Student: How does an antibody grip a surface that offers acidic side chains, a few arginines and stretches of exposed backbone? The target is a 3-hydroxyacyl-CoA dehydrogenase family protein from Alphaproteobacteria, possibly just one domain of it.

Target sequence: MNREVEGFVLNRLQGALLAEAFRLVGEGVVSPQDLDKTLKDGLGLRWSFIGPFETIELNAPGGIADYCNRYTGFYRSLSADPAKPDVWNEDNVGRILEAWGGTPSADTLAYRSVWRDKRLAALKAHKKSQPEV

Starting antibody Fv: VH: EVQLQESGPSLVKPSQTLSLTCSVTGDSITSNIWSWIRKFPGNKLEYMGYINLRGYTLYHPSLKSRISITRDTSKNQYYLQLNSVTTEDTATYYCARRGGRYWGQGTSVTVSS VL: DIVLTQSPATLSVTPGDSVSLSCRASQSIQRALHWYQQKSHESPRLLIKYATELESGIPSRFSGSGSGTDFTLSINSVETEDFGMYFCQQSYSLLATFGGGTKLEIK

In silico complex, binder last:
Amino acid sequence: MNREVEGFVLNRLQGALLAEAFRLVGEGVVSPQDLDKTLKDGLGLRWSFIGPFETIELNAPGGIADYCNRYTGFYRSLSADPAKPDVWNEDNVGRILEAWGGTPSADTLAYRSVWRDKRLAALKAHKKSQPEV
Amino acid sequence: EVQLQESGPSLVKPSQTLSLTCSVTGDSITSNIWSWIRKFPGNKLEYMGYINLRGYTLYHPSLKSRISITRDTSKNQYYLQLNSVTTEDTATYYCARRGGRYWGQGTSVTVSS
Amino acid sequence: DIVLTQSPATLSVTPGDSVSLSCRASQSIQRALHWYQQKSHESPRLLIKYATELESGIPSRFSGSGSGTDFTLSINSVETEDFGMYFCQQSYSLLATFGGGTKLEIK
Repeated sequence: MNREVEGFVLNRLQGALLAEAFRLVGEGVVSPQDLDKTLKDGLGLRWSFIGPFETIELNAPGGIADYCNRYTGFYRSLSADPAKPDVWNEDNVGRILEAWGGTPSADTLAYRSVWRDKRLAALKAHKKSQPEV
Repeated sequence: EVQLQESGPSLVKPSQTLSLTCSVTGDSITSNIWSWIRKFPGNKLEYMGYINLRGYTLYHPSLKSRISITRDTSKNQYYLQLNSVTTEDTATYYCARRGGRYWGQGTSVTVSS
Repeated sequence: DIVLTQSPATLSVTPGDSVSLSCRASQSIQRALHWYQQKSHESPRLLIKYATELESGIPSRFSGSGSGTDFTLSINSVETEDFGMYFCQQSYSLLATFGGGTKLEIK
């Protein structure tokens, strides 16, 4: 996969995730902090080691085909009510910021960015040191 | 301009149901999150719950068995029902749009025999 | 539940004094803390959002500070129209909670 196609795929996946996140927070279903925690400690943790297809393969006794037999009806029902384009509006940004507490200082943003980059580097080093799985 | 107005009885007997209406103008109740908040004698504020853009609700755990928040989108109104009231439910009741900027005037409700 | 503790309960001052009101949260709420004024027979009026941001139309003598668990509302040179109740409110959780209030009264 060339770099242009890879960037397109990543943007589409991130966009789908954020649209649903904006919908859930904008509707008051979950706080933005709880949404981040759910992803970081759940799906995001696993996705650092295995992608979405290996994840569903391991989540059913008969692999991907069995997973789809069990869950296609559920996911079709979710897809019938997708996050709409208008979730990207100032009111939803305001609802996110209401719980988030606005924008941190430039110094805080810079510090947190360095912290994140160091954590990513440590995780990459850990993954290189592990057997293939 | 967004405006909210509470209406309903000022006196309710113990064990009865308190029913209040919030009439909203200047905004659609399907476009925001709408709350009920009450202020007790002694100036304590309690966030009772809300109804979201899709009509789903979240209630304060202490009220969950007695409270219902509903809406009528054709009238642009939302409602509070509080069952089995006691004198401890005597308060000023406010409707409010989430975000803190828009509140109704408040309606004083006394629960007394 | 996130408990907000306001102090003092009552603050008696003369117009022209500068004052500070405290709100303490039982856990970190980042900057998801808001300040309201409520005068007799009126609905609450939003003064400060996100701990520090002045709401549109609010006089600049009001200011807010703090993050985490400790928050302060400051009024520089109190005016006669400022007397009334002051509440803090957290929006960190889906269900808001309010502080017990501080009454600002004329000495």

Tutor: It has to match charges and supply hydrogen bonds without crowding the surface. Call the heavy chain HC and the light chain LC, each numbered sequentially; residues with neither label are the target's. Initially, HC CDR-H2 faces Glu27 and Gly28, CDR-H1 meets Arg95, and the LC loops cover Gln33 and the stretch from Leu97 to Thr103. All structures and binding outcomes here are computational estimates, and none has been measured. Each round is compared with the parent sequence, the best design up to that point.

Student: What does HC Asn52→Ser do in CDR-H2?

Tutor: It comes out ahead in the prediction and enters the parent sequence. Serine keeps asparagine's hydrogen bond to the Glu27 backbone and adds one to its side chain, a natural pairing of hydroxyl and carboxylate. HC Leu53 also reaches Arg95 and HC Tyr56 meets Gly28 and Val29, though HC Ile33 leaves Glu27. The gain may reflect this wider resettling.

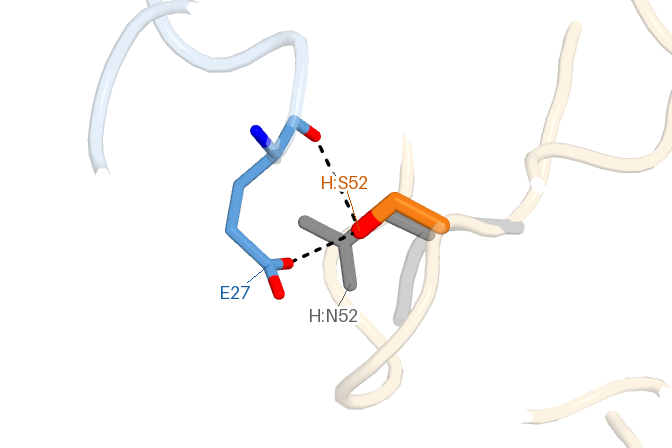
HC Asn52→Ser beside Glu27, with the old side chain gray, the new one orange and target residues blue. Throughout, dashed lines are the polar contacts of just the one model drawn; the text goes by what most predictions agree on, which may be fewer bonds.

Student: And HC Arg54→Lys, in the same loop?

Tutor: Predicted binding is essentially unchanged, so the parent sequence stays. Both residues lie against Glu27, bond to it through the backbone and sit near the like-charged Arg23. Lysine adds a salt bridge to Asp81, without evident benefit.

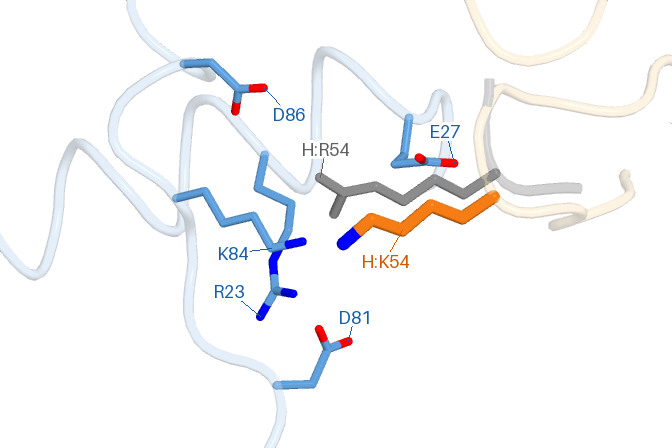
HC Arg54→Lys with Arg23, Glu27 and Asp81.

Student: Suppose it is HC Arg54→Lys + LC Ser91→Ala + LC Tyr92→Trp?

Tutor: That is predicted to diminish binding sharply, with no reliable placement for the antibody. In CDR-L3, alanine removes the hydroxyl of a serine that bonded to the Glu98 backbone, while tryptophan enlarges the ring facing Gln33. Since lysine alone is neutral, suspicion falls on the LC changes or the combination.

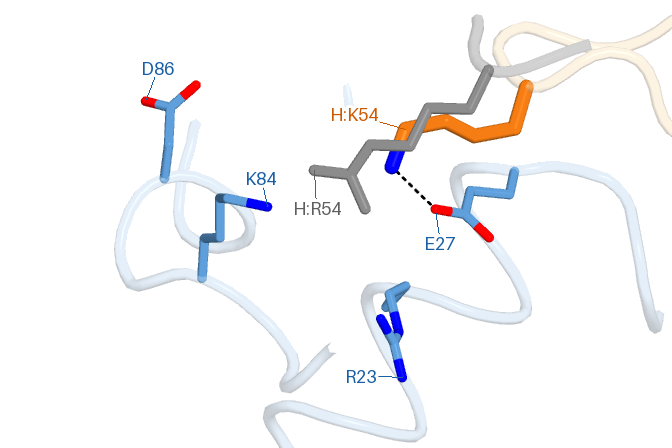
HC Arg54→Lys among Arg23, Glu27, Lys84 and Asp86.

Student: What about LC Arg31→Glu + LC Ser91→Asn + LC Leu94→Trp?

Tutor: Expect greatly reduced affinity; the model finds no dependable arrangement. LC Arg31 was bonding to the backbone of Gly101 and Thr103, and glutamate cannot donate side-chain hydrogen bonds as arginine does. The other changes add bulk beside Glu98 and the Gly28 to Ser31 loop, so crowding is possible too.

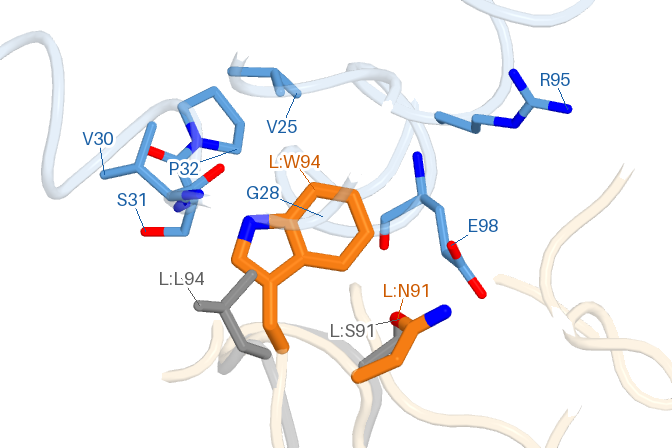
LC Leu94→Trp + LC Ser91→Asn laid onto the parent pose, near Gly28, Val30, Ser31 and Glu98.

Student: How does HC Asn32→Ser + HC Tyr56→Ser + LC Ser91→Asp + LC Leu94→Ser fare?

Tutor: It falls far behind in the prediction, and its pose is unresolved. HC Asn32 only grazed Arg95, but HC Tyr56 and LC Leu94 both covered Gly28 and Val29, which small serines would struggle to do. Aspartate would also bring negative charge close to Glu98.

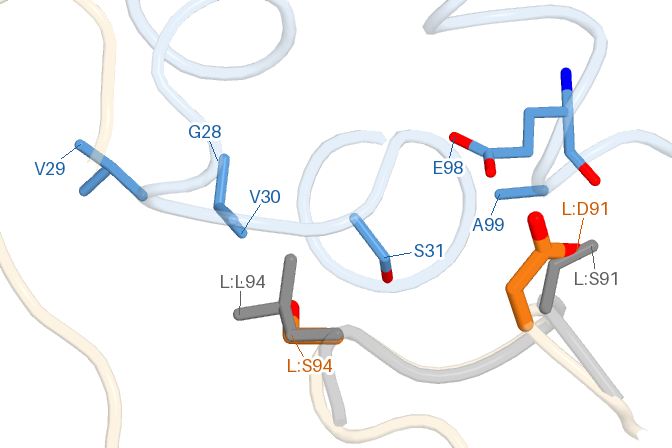
LC Leu94→Ser + LC Ser91→Asp overlaid on the parent pose, with Gly28 to Ser31, Glu98 and Ala99.

Student: What happens with HC Ser52→Asn + HC Leu53→Gln + LC Gln89→Asn + LC Ser91→Ala?

Tutor: This set is predicted to boost binding and becomes the parent sequence. HC Gln53 trades leucine's contact with Arg95 for one with Glu27 and a hydrogen bond to the Gly26 backbone, a good use of an amide. HC Arg97 gains a salt bridge to Asp91. These may outweigh the losses: HC Asn52 bonds only to the backbone of Glu27, and LC Ala91 touches Glu98 without serine's hydrogen bond. LC position 89 has no steady target contact either way. No single change can take the credit.

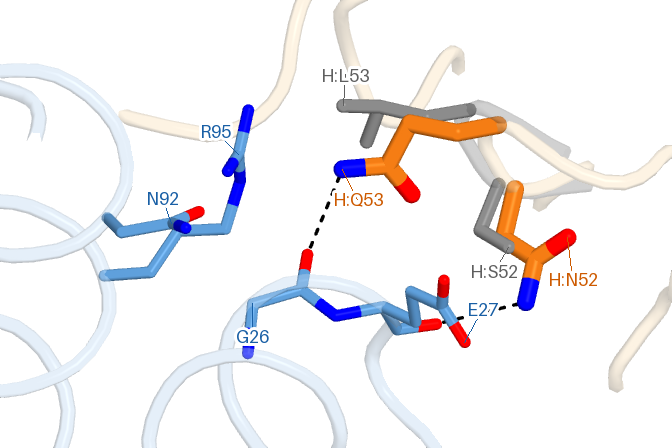
HC Leu53→Gln + HC Ser52→Asn with Gly26, Glu27, Asn92 and Arg95.

Student: Then HC Gln53→Ser + HC Gly99→Ser + LC Gln30→Arg + LC Ala91→Val?

Tutor: The prediction puts it far behind, without a trustworthy pose. Serine may be too short to reach Gly26, and arginine may not reproduce the bonds from LC Gln30 to Gln33 and the Trp100 backbone. HC Gly99 and LC Ala91 both adjoin Glu98, where larger residues might not fit.

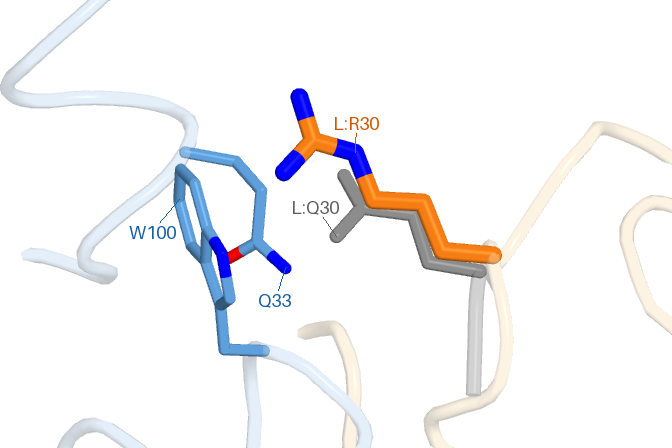
LC Gln30→Arg beside Gln33 and Trp100.

Student: What of HC Arg54→Leu + LC Tyr92→Ser + LC Leu94→Ile?

Tutor: A large reduction in affinity is expected, and the docking is uncertain. Leucine cannot form the salt bridges that HC Arg54 makes with Glu27 and Asp81 in this parent. Serine removes the ring against Gln33, and isoleucine reshapes the side chain covering Gly28 to Val30. Any of these could contribute.

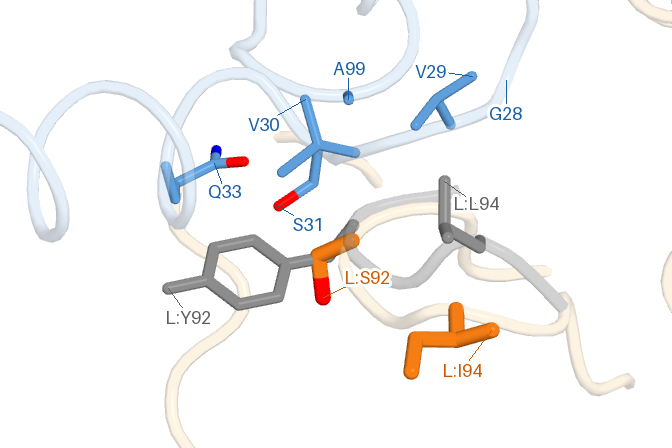
LC Leu94→Ile + LC Tyr92→Ser laid onto the parent pose, near Gly28 to Ser31 and Gln33.

Student: And HC Ser31→Arg + HC Asn52→Tyr + HC Gly99→Arg?

Tutor: Predicted binding is greatly diminished, with no convincing complex. HC Ser31 brushed Arg95, so arginine there risks repulsion. The other changes put large side chains where compact residues made backbone hydrogen bonds with Glu27 and Glu98. Even a complementary charge may be useless without room for it.

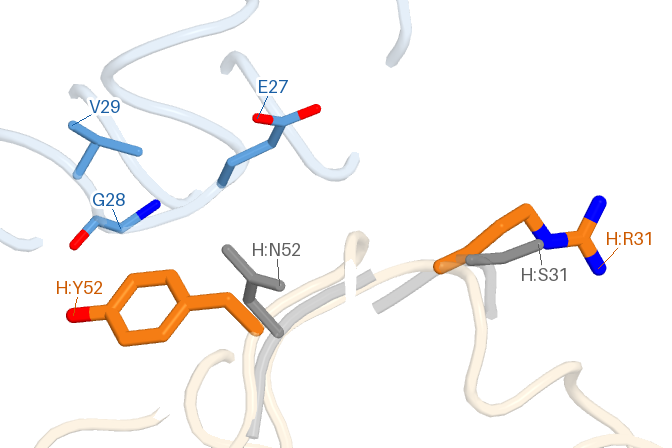
HC Asn52→Tyr + HC Ser31→Arg overlaid on the parent pose, with Glu27, Gly28 and Val29.

Student: How about HC Gln53→Leu + LC Leu33→Phe + LC Asn89→Gln + LC Ala91→Ser?

Tutor: It comes out behind in the prediction. HC Leu53 returns to Arg95, giving up Gly26 and Glu27, and the salt bridges from HC Arg97 to Asp91 and HC Arg98 to Glu98 disappear. LC Ser91 regains its bond to the Glu98 backbone, apparently too little compensation. LC positions 33 and 89 make no steady target contact, so any effect is probably indirect.

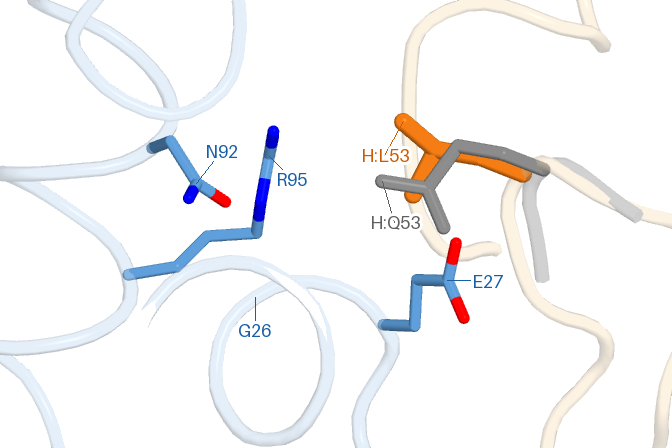
HC Gln53→Leu among Gly26, Glu27, Asn92 and Arg95.

Student: What follows from HC Tyr50→Glu + HC Gly99→Glu + LC Tyr50→Arg?

Tutor: Together they are expected to reduce affinity substantially. HC Glu50 loses tyrosine's hydrogen bond to the Gly28 backbone, and HC Glu99 only skims Glu98, where glycine made a backbone bond. LC Arg50, in CDR-L2, still meets Leu97, Gly101 and Gly102 but loses Glu98. The bridge from HC Arg97 to Asp91 also goes. Added carboxylates plausibly suit this acidic surface poorly.

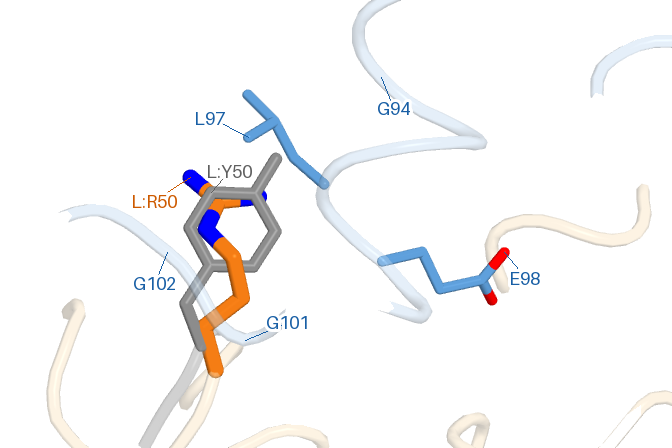
LC Tyr50→Arg with Gly94, Leu97, Glu98, Gly101 and Gly102.

Student: And HC Tyr50→Arg + LC Ala32→Leu + LC Tyr92→Phe?

Tutor: This lands far behind in the prediction, with no settled pose. Flexible arginine replaces the ring whose hydroxyl can reach the Gly28 backbone. Leucine may overfill the space where LC Ala32 meets Ala99, and phenylalanine drops a hydroxyl from the ring beside Gln33. Their effects cannot be separated.

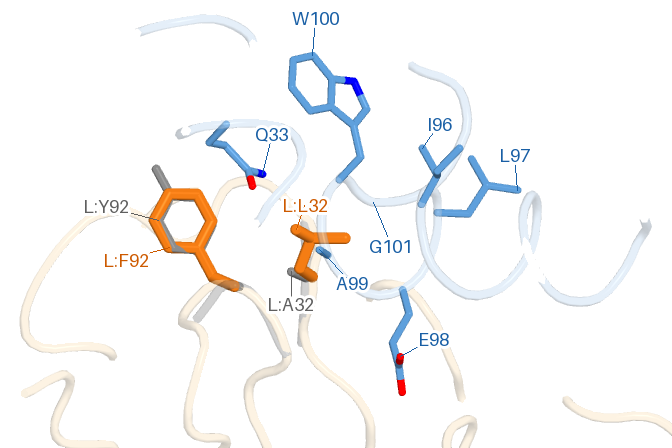
LC Ala32→Leu + LC Tyr92→Phe laid onto the parent pose, near Gln33, Ala99 and Trp100.

Student: What does HC Asn32→Val + HC Arg54→Lys + HC Arg101→Trp give?

Tutor: It is expected to enhance affinity, and all three changes join the parent sequence. In CDR-H3, HC Arg101 had no steady contact, whereas tryptophan lies against Glu98 and hydrogen-bonds to it, offering both a broad ring and an NH donor. HC Val32 exchanges a bond to Arg95 for contact with Asp91, which HC Arg98 now bridges as well. HC Lys54 preserves the Glu27 and Asp81 bridges, while LC Gln30 loses its bond to Trp100. With lysine neutral earlier, the other two changes are likelier sources of the gain.

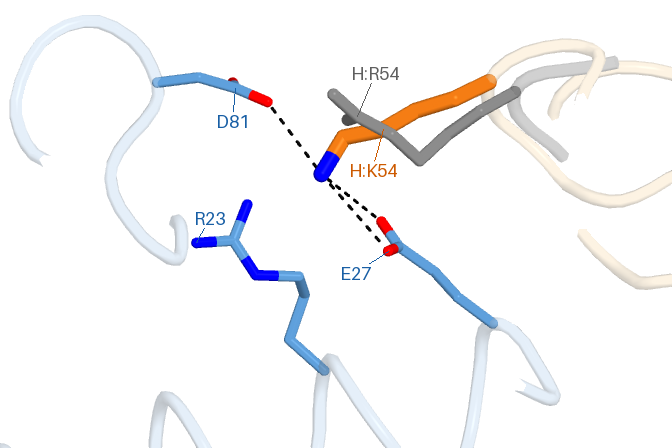
HC Arg54→Lys beside Arg23, Glu27 and Asp81.

Student: What about HC Tyr50→Phe + HC Asn52→Ser + HC Lys54→Arg + HC Arg97→Ile?

Tutor: The set is predicted to diminish binding severely. Phenylalanine still touches Gly28 but cannot bond to it, and isoleucine forfeits the Asp91 bridge. HC Ser52 makes no hydrogen bond to Glu27 this time, HC Arg54 bridges only Asp81, and HC Gln53 loses Gly26 and Glu27. The polar network seems to unravel; serine's earlier advantage need not carry into this setting.

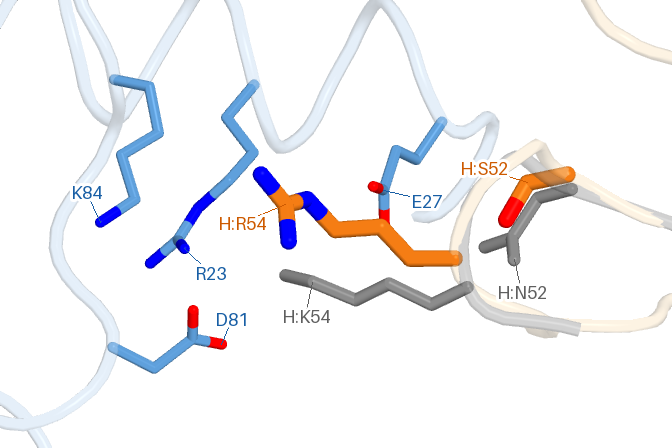
HC Lys54→Arg + HC Asn52→Ser with Arg23, Glu27, Asp81 and Lys84.

Student: And HC Tyr50→Ser + LC Tyr50→Phe + LC Ala91→Pro + LC Leu94→Val?

Tutor: Much reduced affinity is expected. HC Ser50 no longer reaches Gly28, and the shorter LC Val94 misses Val29. LC Phe50 retains tyrosine's contacts, while LC Pro91 stays against Glu98 and gains a backbone bond with Arg95. Thinner coverage around Gly28 is a plausible cause, though the contacts only partly explain so large a drop.

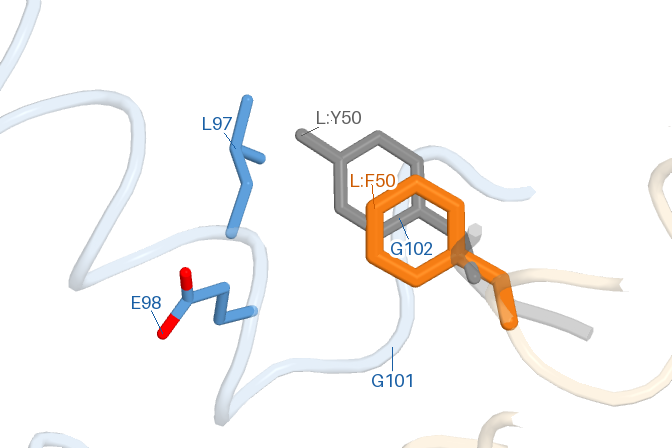
LC Tyr50→Phe against Leu97, Glu98, Gly101 and Gly102.

Student: How does HC Tyr50→His + LC Ala32→Gly + LC Tyr50→His + LC Leu94→Thr compare?

Tutor: It comes out far behind in the prediction, and the antibody sits differently. HC His50 meets Gly101 instead of Gly28, and LC His50 moves from the Leu97 to Gly102 stretch over to Arg95. LC Gly32 and LC Thr94 have no steady contacts. Shrinking these side chains together may remove the fit that held the earlier orientation.

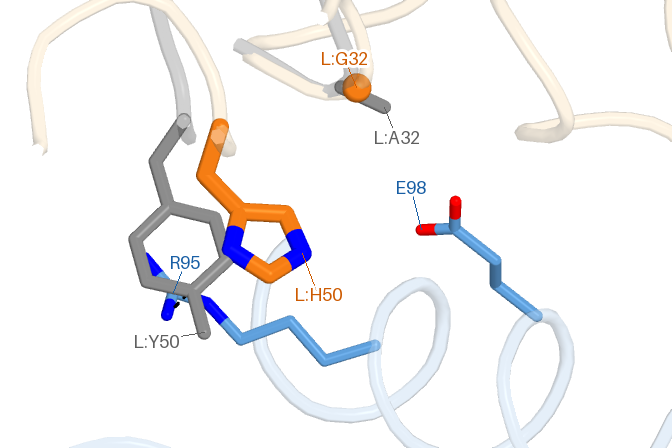
LC Tyr50→His + LC Ala32→Gly near Arg95 and Glu98, with the old binder laid onto the new pose.

Student: Which design is best overall?

Tutor: The one carrying HC Asn32→Val + HC Leu53→Gln + HC Arg54→Lys + HC Arg101→Trp + LC Gln89→Asn + LC Ser91→Ala. It is far ahead of the start in the prediction, although its modelled interface is only moderately certain.

Final sequence: VH: EVQLQESGPSLVKPSQTLSLTCSVTGDSITSVIWSWIRKFPGNKLEYMGYINQKGYTLYHPSLKSRISITRDTSKNQYYLQLNSVTTEDTATYYCARRGGWYWGQGTSVTVSS VL: DIVLTQSPATLSVTPGDSVSLSCRASQSIQRALHWYQQKSHESPRLLIKYATELESGIPSRFSGSGSGTDFTLSINSVETEDFGMYFCNQAYSLLATFGGGTKLEIK

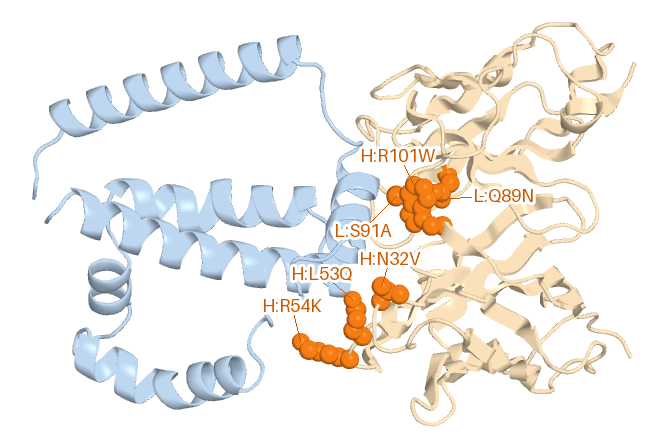
The whole final complex, with the target pale blue, the binder pale orange and side chains that differ from the start as orange spheres.

Student: So what does this target want from a binder?

Tutor: The predictions favor positive charge placed at its carboxylates: lysine or arginine at HC 54 for Glu27 and Asp81, and HC Arg97 and HC Arg98 for Asp91 and Glu98. They favor hydrogen-bond donors for exposed backbone: HC Gln53 at Gly26, HC Asn52 or sometimes serine at Glu27, HC Tyr50 at Gly28, and LC Arg31 at Thr103. Around Glu98, the best design uses the rings of HC Trp101 and LC Tyr50, with small residues at HC 99, LC 32 and LC 91. LC Leu94 covers Gly28 to Val30, and LC Tyr92 meets Gln33.

They disfavor added acids, bulk at those small positions, and replacing HC Tyr50, LC Tyr92 or LC Leu94. Those changes always come in groups, so each warning is an inference.